# Designing an antibody Fv against a head-tail connector protein

The target is the head-tail connector protein of Carnobacterium maltaromaticum.

Target sequence: MGEKDLERIKNYVKVDHDFDDDLLQEQYELAEQEIIDSVDRKADINEMREIKQFNYAALILTKHFYDNRGVVSSQNMLKISHSYATLVQKIRGLWYVDH

Starting heavy (HC) and light (LC) chains, each numbered sequentially: VH: EVQLVQSGAEVKKPGSSVKVSCKASGYTFTKYTINWVRQAPGQGLEWMGEIIPGTGLTFYAQKFQGRVTITADKSTSTAYMELSSLRSEDTAVYYCARSRPMTGGDGNLVYWGQGTTVTVSS VL: DIQMTQSPSSLSASVGDRVTITCRISENIFDFLAWYQQKPGKAPKLLIYAADKLADGVPSRFSGSGSGTDFTLTISSLQPEDFATYYCQHYATAPYTFGQGTKLEIK

Computed backbone of the complex, before any changes:
Amino acid sequence: MGEKDLERIKNYVKVDHDFDDDLLQEQYELAEQEIIDSVDRKADINEMREIKQFNYAALILTKHFYDNRGVVSSQNMLKISHSYATLVQKIRGLWYVDH
Amino acid sequence: EVQLVQSGAEVKKPGSSVKVSCKASGYTFTKYTINWVRQAPGQGLEWMGEIIPGTGLTFYAQKFQGRVTITADKSTSTAYMELSSLRSEDTAVYYCARSRPMTGGDGNLVYWGQGTTVTVSS
Amino acid sequence: DIQMTQSPSSLSASVGDRVTITCRISENIFDFLAWYQQKPGKAPKLLIYAADKLADGVPSRFSGSGSGTDFTLTISSLQPEDFATYYCQHYATAPYTFGQGTKLEIK
């Protein structure tokens, strides 16, 4: 993950300092892995990253992880589940056109 | 050249159904989504739903859930939108539109059909 | 559902004017925003995608800006052929809602 990717993440999450850079990178990688596990555990991450909806879902999930670093409330899980689930369905539909 | 050619105008009675076709050409039909958008006279654009023809997966606006069915026939490269239980407020021009490539994932609508006028009158 | 507020609803301007139209979104949609132009009796035409990328064949006087929740379409020098209705649309997650439109009229 490059410096420009981290700046995109920080902009989306609304973090204007550098103290959590390593945490955000780790959370983004975990978010990507979570989406892949939900779509196709065997997927090549580089192919998945060509789907813009995957990259957007990774940002959403990273923001969720960052905002809830610690205890996750049921309200936050419900909101993420709704929007996130719809996006994962779309990613799955796009992915399995050719896989 | 990418083209989306829609079926002709229809006049329908309330309570009936309409099925509008959208014949795609000039590209690999299964690699792009097809969206349906309508516009009532003097009104704005209203997104109805989409289909991923390669997998058959559909998404619908809540307003139309239960009344709209979007399908695709890969053998003819044709998408369909069927709207049931028609009312006078369903009078509109119905458009199909194709997204940009699925690789790259933009859902913006680049190519549009010519529109199909559906008039619902008693 | 993501709410879209487009402003103004209508606008009168002269040839040569700089025109701006705004679209405000209820959630952070990153850059998943498009702008369309529609002339009477015609299908909409894509102008801008990904918030600021110019679609093929669109004159460079059109530009888009913004990210997150606030987006702007700008026409730097209005031409006679730019009379039309303009729509924003998000495409972050379904449903892909359109703004209510901005009718641009010649003064």

All structures and binding outcomes here are computed predictions, and none has been measured.

## Around target Lys90 and Val97

Step 1 takes the starting design as the template, meaning the best design so far, and makes the replacement HC Gly54Met in CDR-H2. The glycine only grazes target Val97. All told, the variant is predicted to bind more weakly. Met54 rests against Val97, but HC Thr55 loses its contacts with target Gly93 and Val97, including a hydrogen bond. The added bulk probably displaces this neighbor.

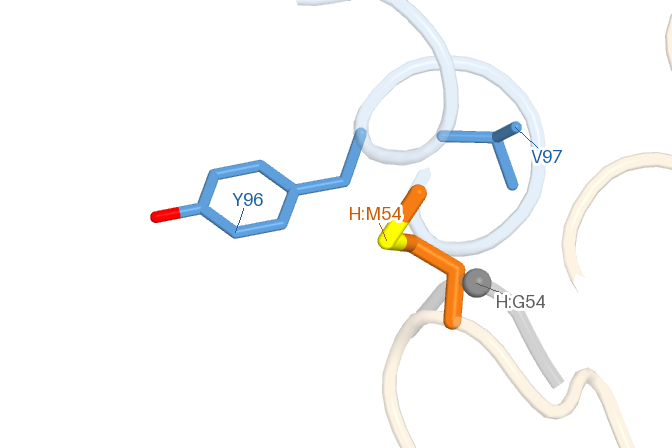
HC Gly54Met beside target Tyr96 and Val97, with the old side chain gray, the new one orange and target residues blue. The close-ups each come from a single predicted structure, whose polar contacts are dashed; the text follows the consensus of the predictions, so the two can differ.

Step 2 makes LC Tyr96Phe in CDR-L3, where the tyrosine hydrogen-bonds to target Lys90. The thing to know about this replacement is that it greatly weakens the predicted interaction. No reliable binding pose emerges. Since only a hydroxyl is removed, its bond to the lysine appears important.

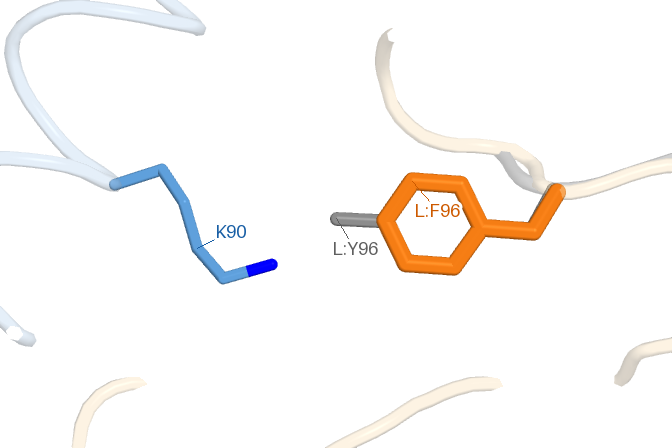
LC Tyr96Phe beside target Lys90.

Step 3 makes HC Thr33Lys in CDR-H1, where the threonine lightly touches target Lys90. For predicted binding, the replacement is severely detrimental. The Fv cannot be placed with confidence, plausibly because a long, positive side chain crowds and repels the target lysine.

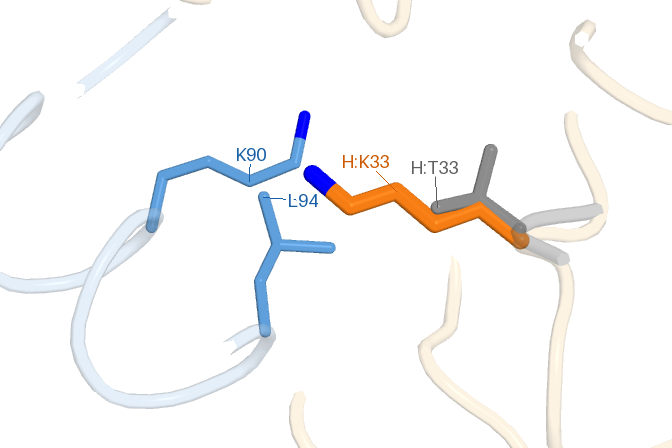
HC Thr33Lys, overlaid on the template's pose, with target Lys90 and Leu94.

## The CDR1 loops

Step 4 makes LC Asn28Tyr. The asparagine lies against target Tyr12 and hydrogen-bonds through its own backbone to target Tyr56. This CDR-L1 replacement leaves modelled binding about as it is. Tyr28 keeps the Tyr12 contact but lacks the hydrogen bond, a loss its broader ring may offset. The template retains asparagine.

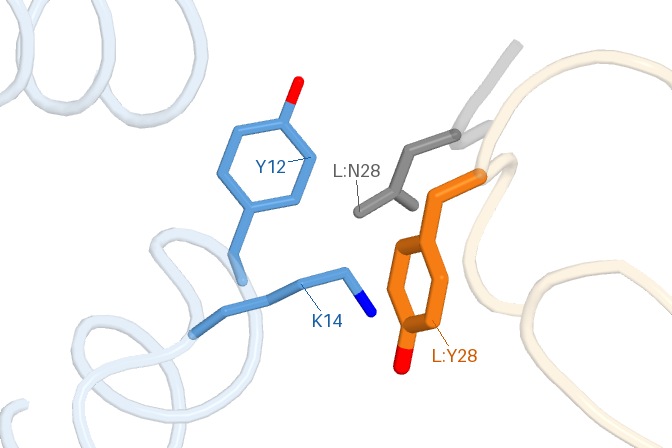
LC Asn28Tyr with target Tyr12 and Lys14.

Step 5 makes HC Lys31Arg in CDR-H1, where the lysine forms a salt bridge with target Asp98. Overall, the variant is expected to bind no differently. Arginine forms the same bridge, suggesting that either positive side chain serves, and lysine stays.

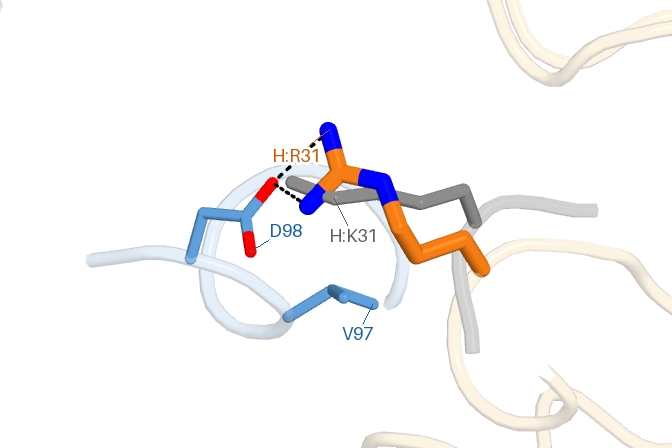
HC Lys31Arg with target Val97 and Asp98.

Step 6 makes LC Phe30Ser in CDR-L1, where the ring sits against target Arg8 and Tyr56. This replacement strengthens the computed interaction. Serine still meets Tyr56 but no longer reaches Arg8. The contacts do not explain the gain, though the large ring may fit awkwardly here. Ser30 enters the template.

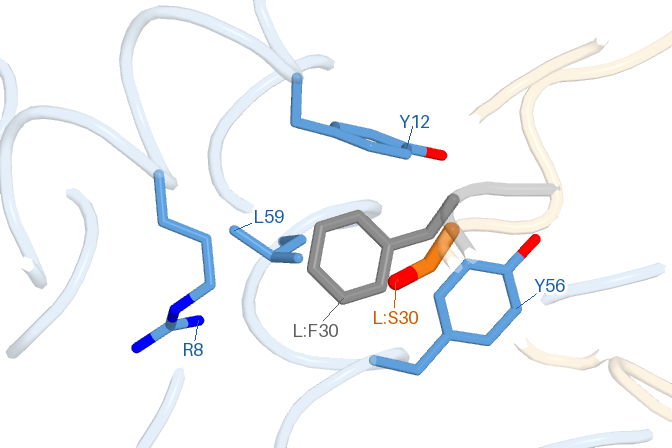
LC Phe30Ser with target Arg8, Tyr12, Tyr56 and Leu59.

## Loops facing target Lys90, Ser83 and Tyr12

Step 7 combines HC Thr103His in CDR-H3 with LC Thr93Ser and LC Tyr96Glu in CDR-L3. In the template, HC Thr103 brushes target Glu50, LC Thr93 touches target Ser83 and hydrogen-bonds to its backbone, and LC Tyr96 bonds to target Lys90. For predicted binding, the combination is detrimental.

His103 skims target Glu50, Ile51 and Asp98, and Ser93 scarcely reaches Ser83. Glu96 forms a salt bridge with Lys90, while HC Ile52 loses its packing against that lysine. The new charge pair may not repay the lost contacts, but no single replacement can be blamed.

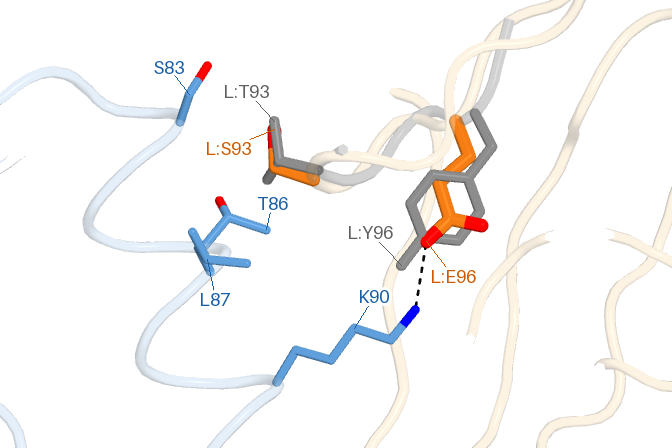
LC Thr93Ser and Tyr96Glu with target Ser83, Thr86, Leu87 and Lys90.

Step 8 combines HC Glu50Ser and Ile52Asp in CDR-H2 with HC Gly105Tyr in CDR-H3. The glutamate forms a salt bridge with target Lys90, the isoleucine covers target Lys90, Gly93 and Leu94, and the glycine backbone hydrogen-bonds to target Gln53. Together, these replacements greatly weaken modelled binding. No dependable pose is found. A lost salt bridge, a charge on a nonpolar surface and crowding in CDR-H3 could each contribute.

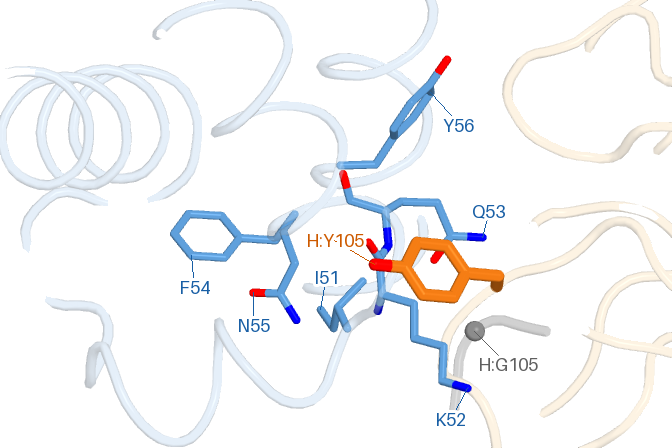
HC Gly105Tyr, overlaid on the template's pose, with target Ile51 through Tyr56.

Step 9 makes LC Asn28Thr, at the CDR-L1 residue that meets target Tyr12 and Tyr56. On balance, the variant is predicted to bind more weakly. Threonine preserves both interactions, so the local contacts offer no explanation. Farther away, LC Thr93 trades its hydrogen bond to target Ser83 for contact with target Leu87, which may reflect a less favorable seating of the light chain.

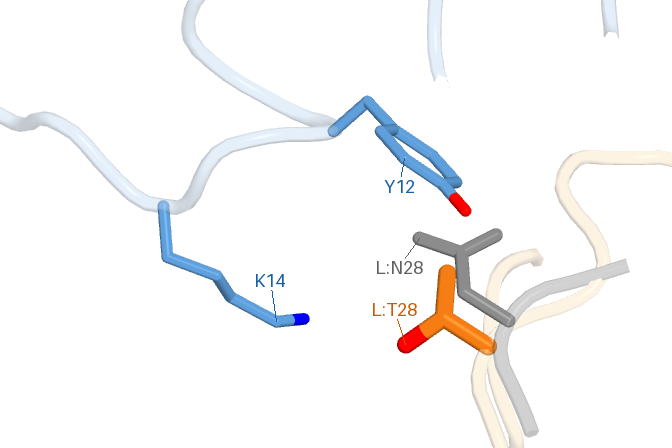
LC Asn28Thr with target Tyr12 and Lys14.

Step 10 combines HC Glu50Ser, LC Asn28His and LC Tyr96Phe. The glutamate and tyrosine both engage target Lys90, while the asparagine meets target Tyr12 and Tyr56. This set sharply weakens the computed interaction and yields no trustworthy pose. Tyr96Phe does as much alone, so the effects of the other two remain unknown.

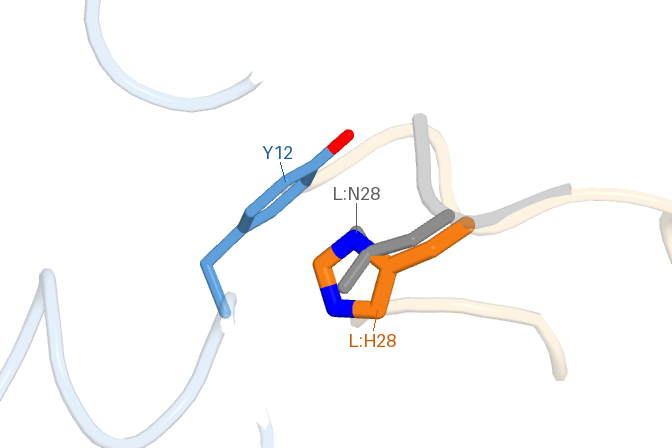
LC Asn28His, overlaid on the template's pose, with target Tyr12.

Step 11 combines HC Leu57Ile, LC Thr93Ile and LC Tyr96Arg. The leucine, in CDR-H2, grazes target Gln89, Lys90 and Gly93, while the threonine and tyrosine bond to target Ser83 and Lys90, respectively. For expected binding, the combination is highly detrimental. The pose is uncertain. Arginine is a plausible suspect because it puts positive charge beside Lys90, although this step does not isolate it.

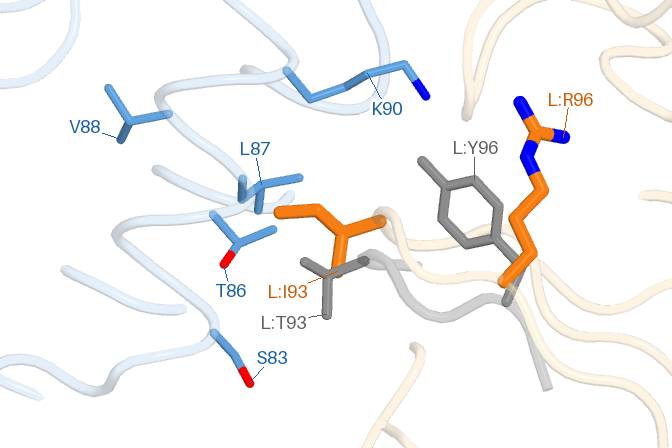
LC Thr93Ile and Tyr96Arg, overlaid on the template's pose, with target Ser83, Thr86, Leu87 and Lys90.

## The CDR3 loops

Step 12 makes LC Thr93Ile alone, replacing the threonine that touches target Ser83 and bonds to its backbone. This CDR-L3 replacement strengthens predicted binding. Isoleucine gives up the hydrogen bond but nestles among target Tyr56, Ser83, Thr86 and Leu87. Broad nonpolar packing seems worth more here than that polar link. Ile93 joins the template, and its earlier appearance shows how a combination can hide a useful change.

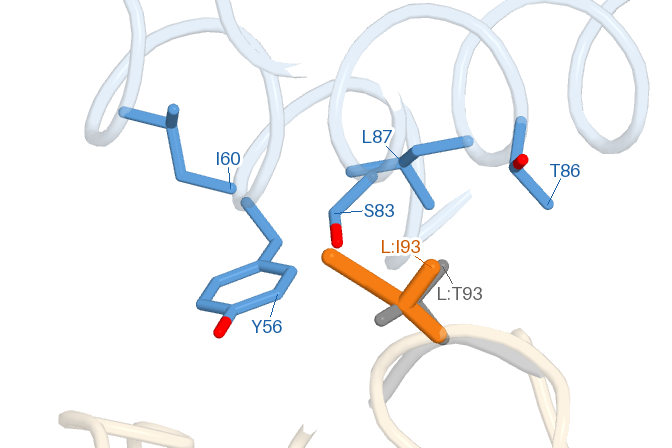
LC Thr93Ile with target Tyr56, Ile60, Ser83, Thr86 and Leu87.

Step 13 makes HC Gly105Pro in CDR-H3, where the glycine lightly touches target Lys52 and Gln53. All told, the variant is predicted to bind far more weakly. Proline finds no consistent contact, and the pose moves. HC Pro101 gains contacts with target Lys52 and Leu94, and HC Met102 with target Glu50, but CDR-H2 loses interactions with target Lys90, Gly93 and Tyr96. Proline's restricted backbone probably reshapes the loop at its neighbor's expense.

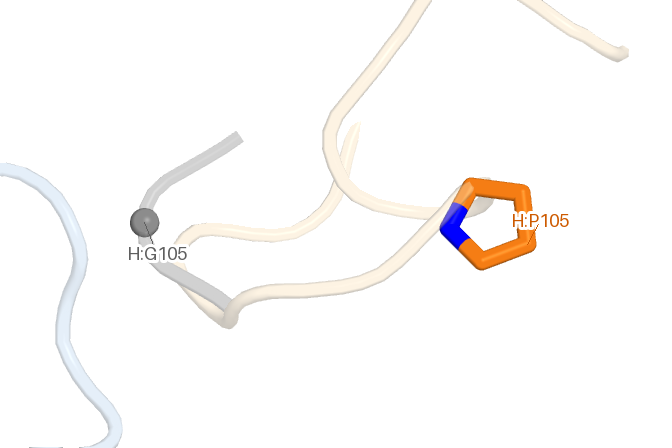
HC Gly105Pro, with the template overlaid on the variant's pose.

Step 14 combines HC Met102Lys, Thr103Gln and Gly104Tyr in CDR-H3. The methionine rests on target Leu94, the threonine brushes target Glu50 and Lys52, and the glycine just reaches that same lysine. The thing to know about this trio is that it strengthens the modelled interaction, so all three enter the template.

HC Lys102 lies against target Ile51 and Leu94, hydrogen-bonds to the Leu94 backbone and forms a salt bridge with target Asp98. The backbones of HC Lys102 and Gln103 pair with those of target Lys52 and Glu50, respectively. HC Tyr104 only grazes target Lys52, which gains a salt bridge with LC Asp31. Lysine seems suited to position 102 because it offers both a nonpolar stem and a charged tip, but the credit belongs to the set.

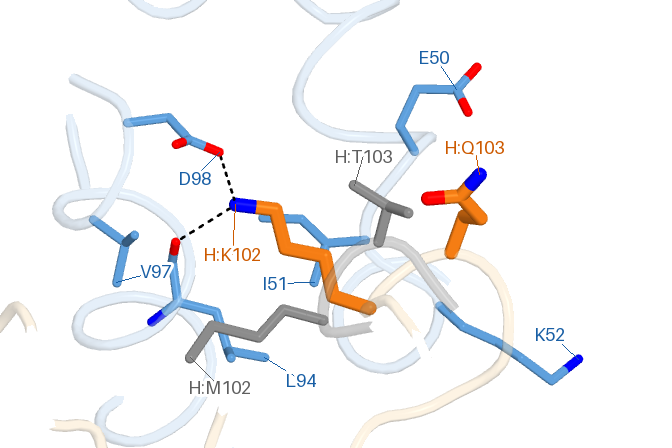
HC Met102Lys and Thr103Gln with target Glu50, Ile51, Lys52, Leu94 and Asp98.

## Loops along the target helices

Step 15 combines HC Thr33Asp, HC Ile52Asp and LC Ala92Ile. The threonine now skims target Leu94, the isoleucine covers target Lys90, Gly93 and Leu94, and the alanine, in CDR-L3, abuts target Tyr56. For predicted binding, the set is strongly detrimental. No convincing pose results. Burying carboxylates near Leu94 may be costly, as may crowding Tyr56.

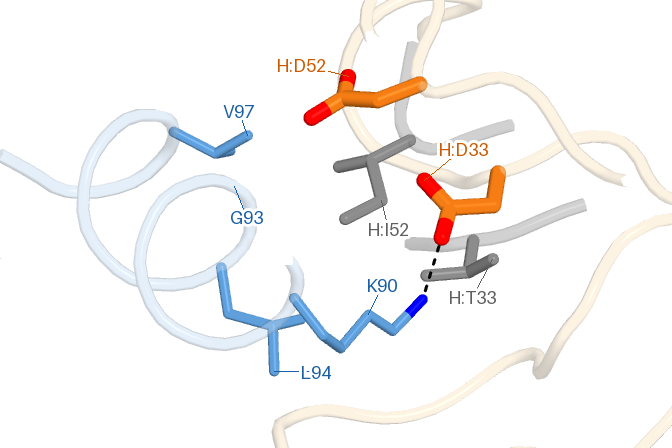
HC Ile52Asp and Thr33Asp with target Lys90, Gly93, Leu94 and Val97.

Step 16 makes HC Phe59Val, where the ring lies across target Thr86, Gln89 and Lys90. This CDR-H2 replacement leaves computed binding essentially as it is. Valine makes no lasting target contact, but HC Leu57 now settles against Lys90 and may compensate. The template keeps phenylalanine.

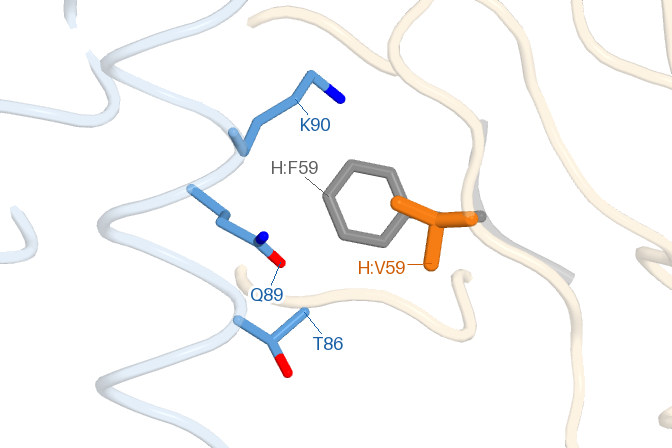
HC Phe59Val with target Thr86, Gln89 and Lys90.

Step 17 makes LC Ile93Val, where the isoleucine contacts target Tyr56, Ser83, Thr86 and Leu87. Overall, the variant is expected to bind about as well. Valine loses Tyr56 but holds the rest, suggesting that the patch around Thr86 and Leu87 matters more. Isoleucine stays.

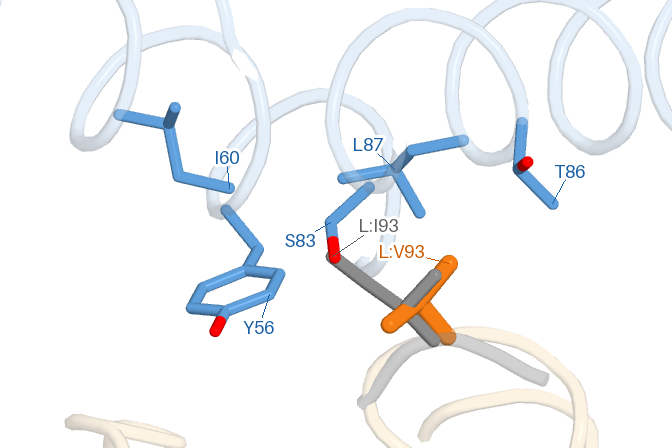
LC Ile93Val with target Tyr56, Ile60, Ser83, Thr86 and Leu87.

Step 18 combines LC Ala50Phe in CDR-L2 with LC Tyr91Gly and Ala92Ile in CDR-L3. Ala50 has no consistent target contact, Tyr91 grazes target Gln53, and Ala92 abuts target Tyr56. This set greatly weakens the predicted interaction. Phe50 meets target Lys52, Ile92 presses on Gln53 and Tyr56, and Gly91 still brushes Gln53. However, HC Lys102 loses its packing with target Ile51 and its hydrogen bonds to target Lys52 and Leu94. The reshaped light chain apparently disturbs the fit of CDR-H3.

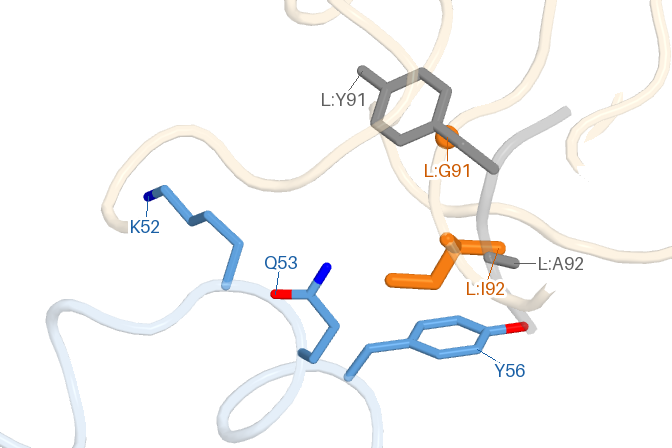
LC Ala92Ile and Tyr91Gly with target Lys52, Gln53 and Tyr56.

## The whole interface

The best design is the template from step 14, carrying LC Phe30Ser and Thr93Ile with HC Met102Lys, Thr103Gln and Gly104Tyr. It is predicted to bind far better than the starting design, and its interface is modelled with confidence.

Final sequence: VH: EVQLVQSGAEVKKPGSSVKVSCKASGYTFTKYTINWVRQAPGQGLEWMGEIIPGTGLTFYAQKFQGRVTITADKSTSTAYMELSSLRSEDTAVYYCARSRPKQYGDGNLVYWGQGTTVTVSS VL: DIQMTQSPSSLSASVGDRVTITCRISENISDFLAWYQQKPGKAPKLLIYAADKLADGVPSRFSGSGSGTDFTLTISSLQPEDFATYYCQHYAIAPYTFGQGTKLEIK

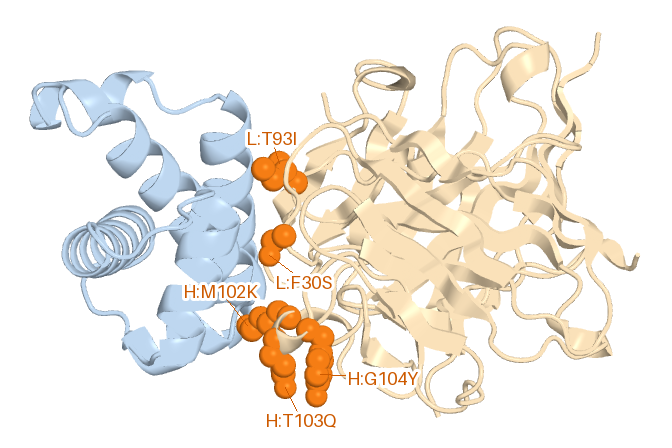
The final complex, with the target pale blue, the binder pale orange and side chains that differ from the start as orange spheres.

The predictions favor acidic and hydrogen-bonding partners around target Lys90, supplied by HC Glu50, HC Asp106 and the hydroxyl of LC Tyr96. Beside these, they favor nonpolar packing, with HC Ile52 over target Gly93 and Leu94 and isoleucine or valine at LC 93 against target Thr86 and Leu87. Near target Tyr56, serine is preferred to phenylalanine at LC 30. Target Asp98 pairs with lysine or arginine at HC 31 and with HC Lys102, part of a favored CDR-H3 set that also bonds to the backbone of target Glu50 and Lys52.

The predictions disfavor removing the LC Tyr96 hydroxyl, adding positive charge beside target Lys90, and placing methionine at HC 54, proline at HC 105 or threonine at LC 28. Aspartate at HC 52 and isoleucine at LC 92 are suspect, though they appear only in combinations. New contacts tend to help predicted binding only when the established contacts of CDR-H2 and CDR-H3 survive.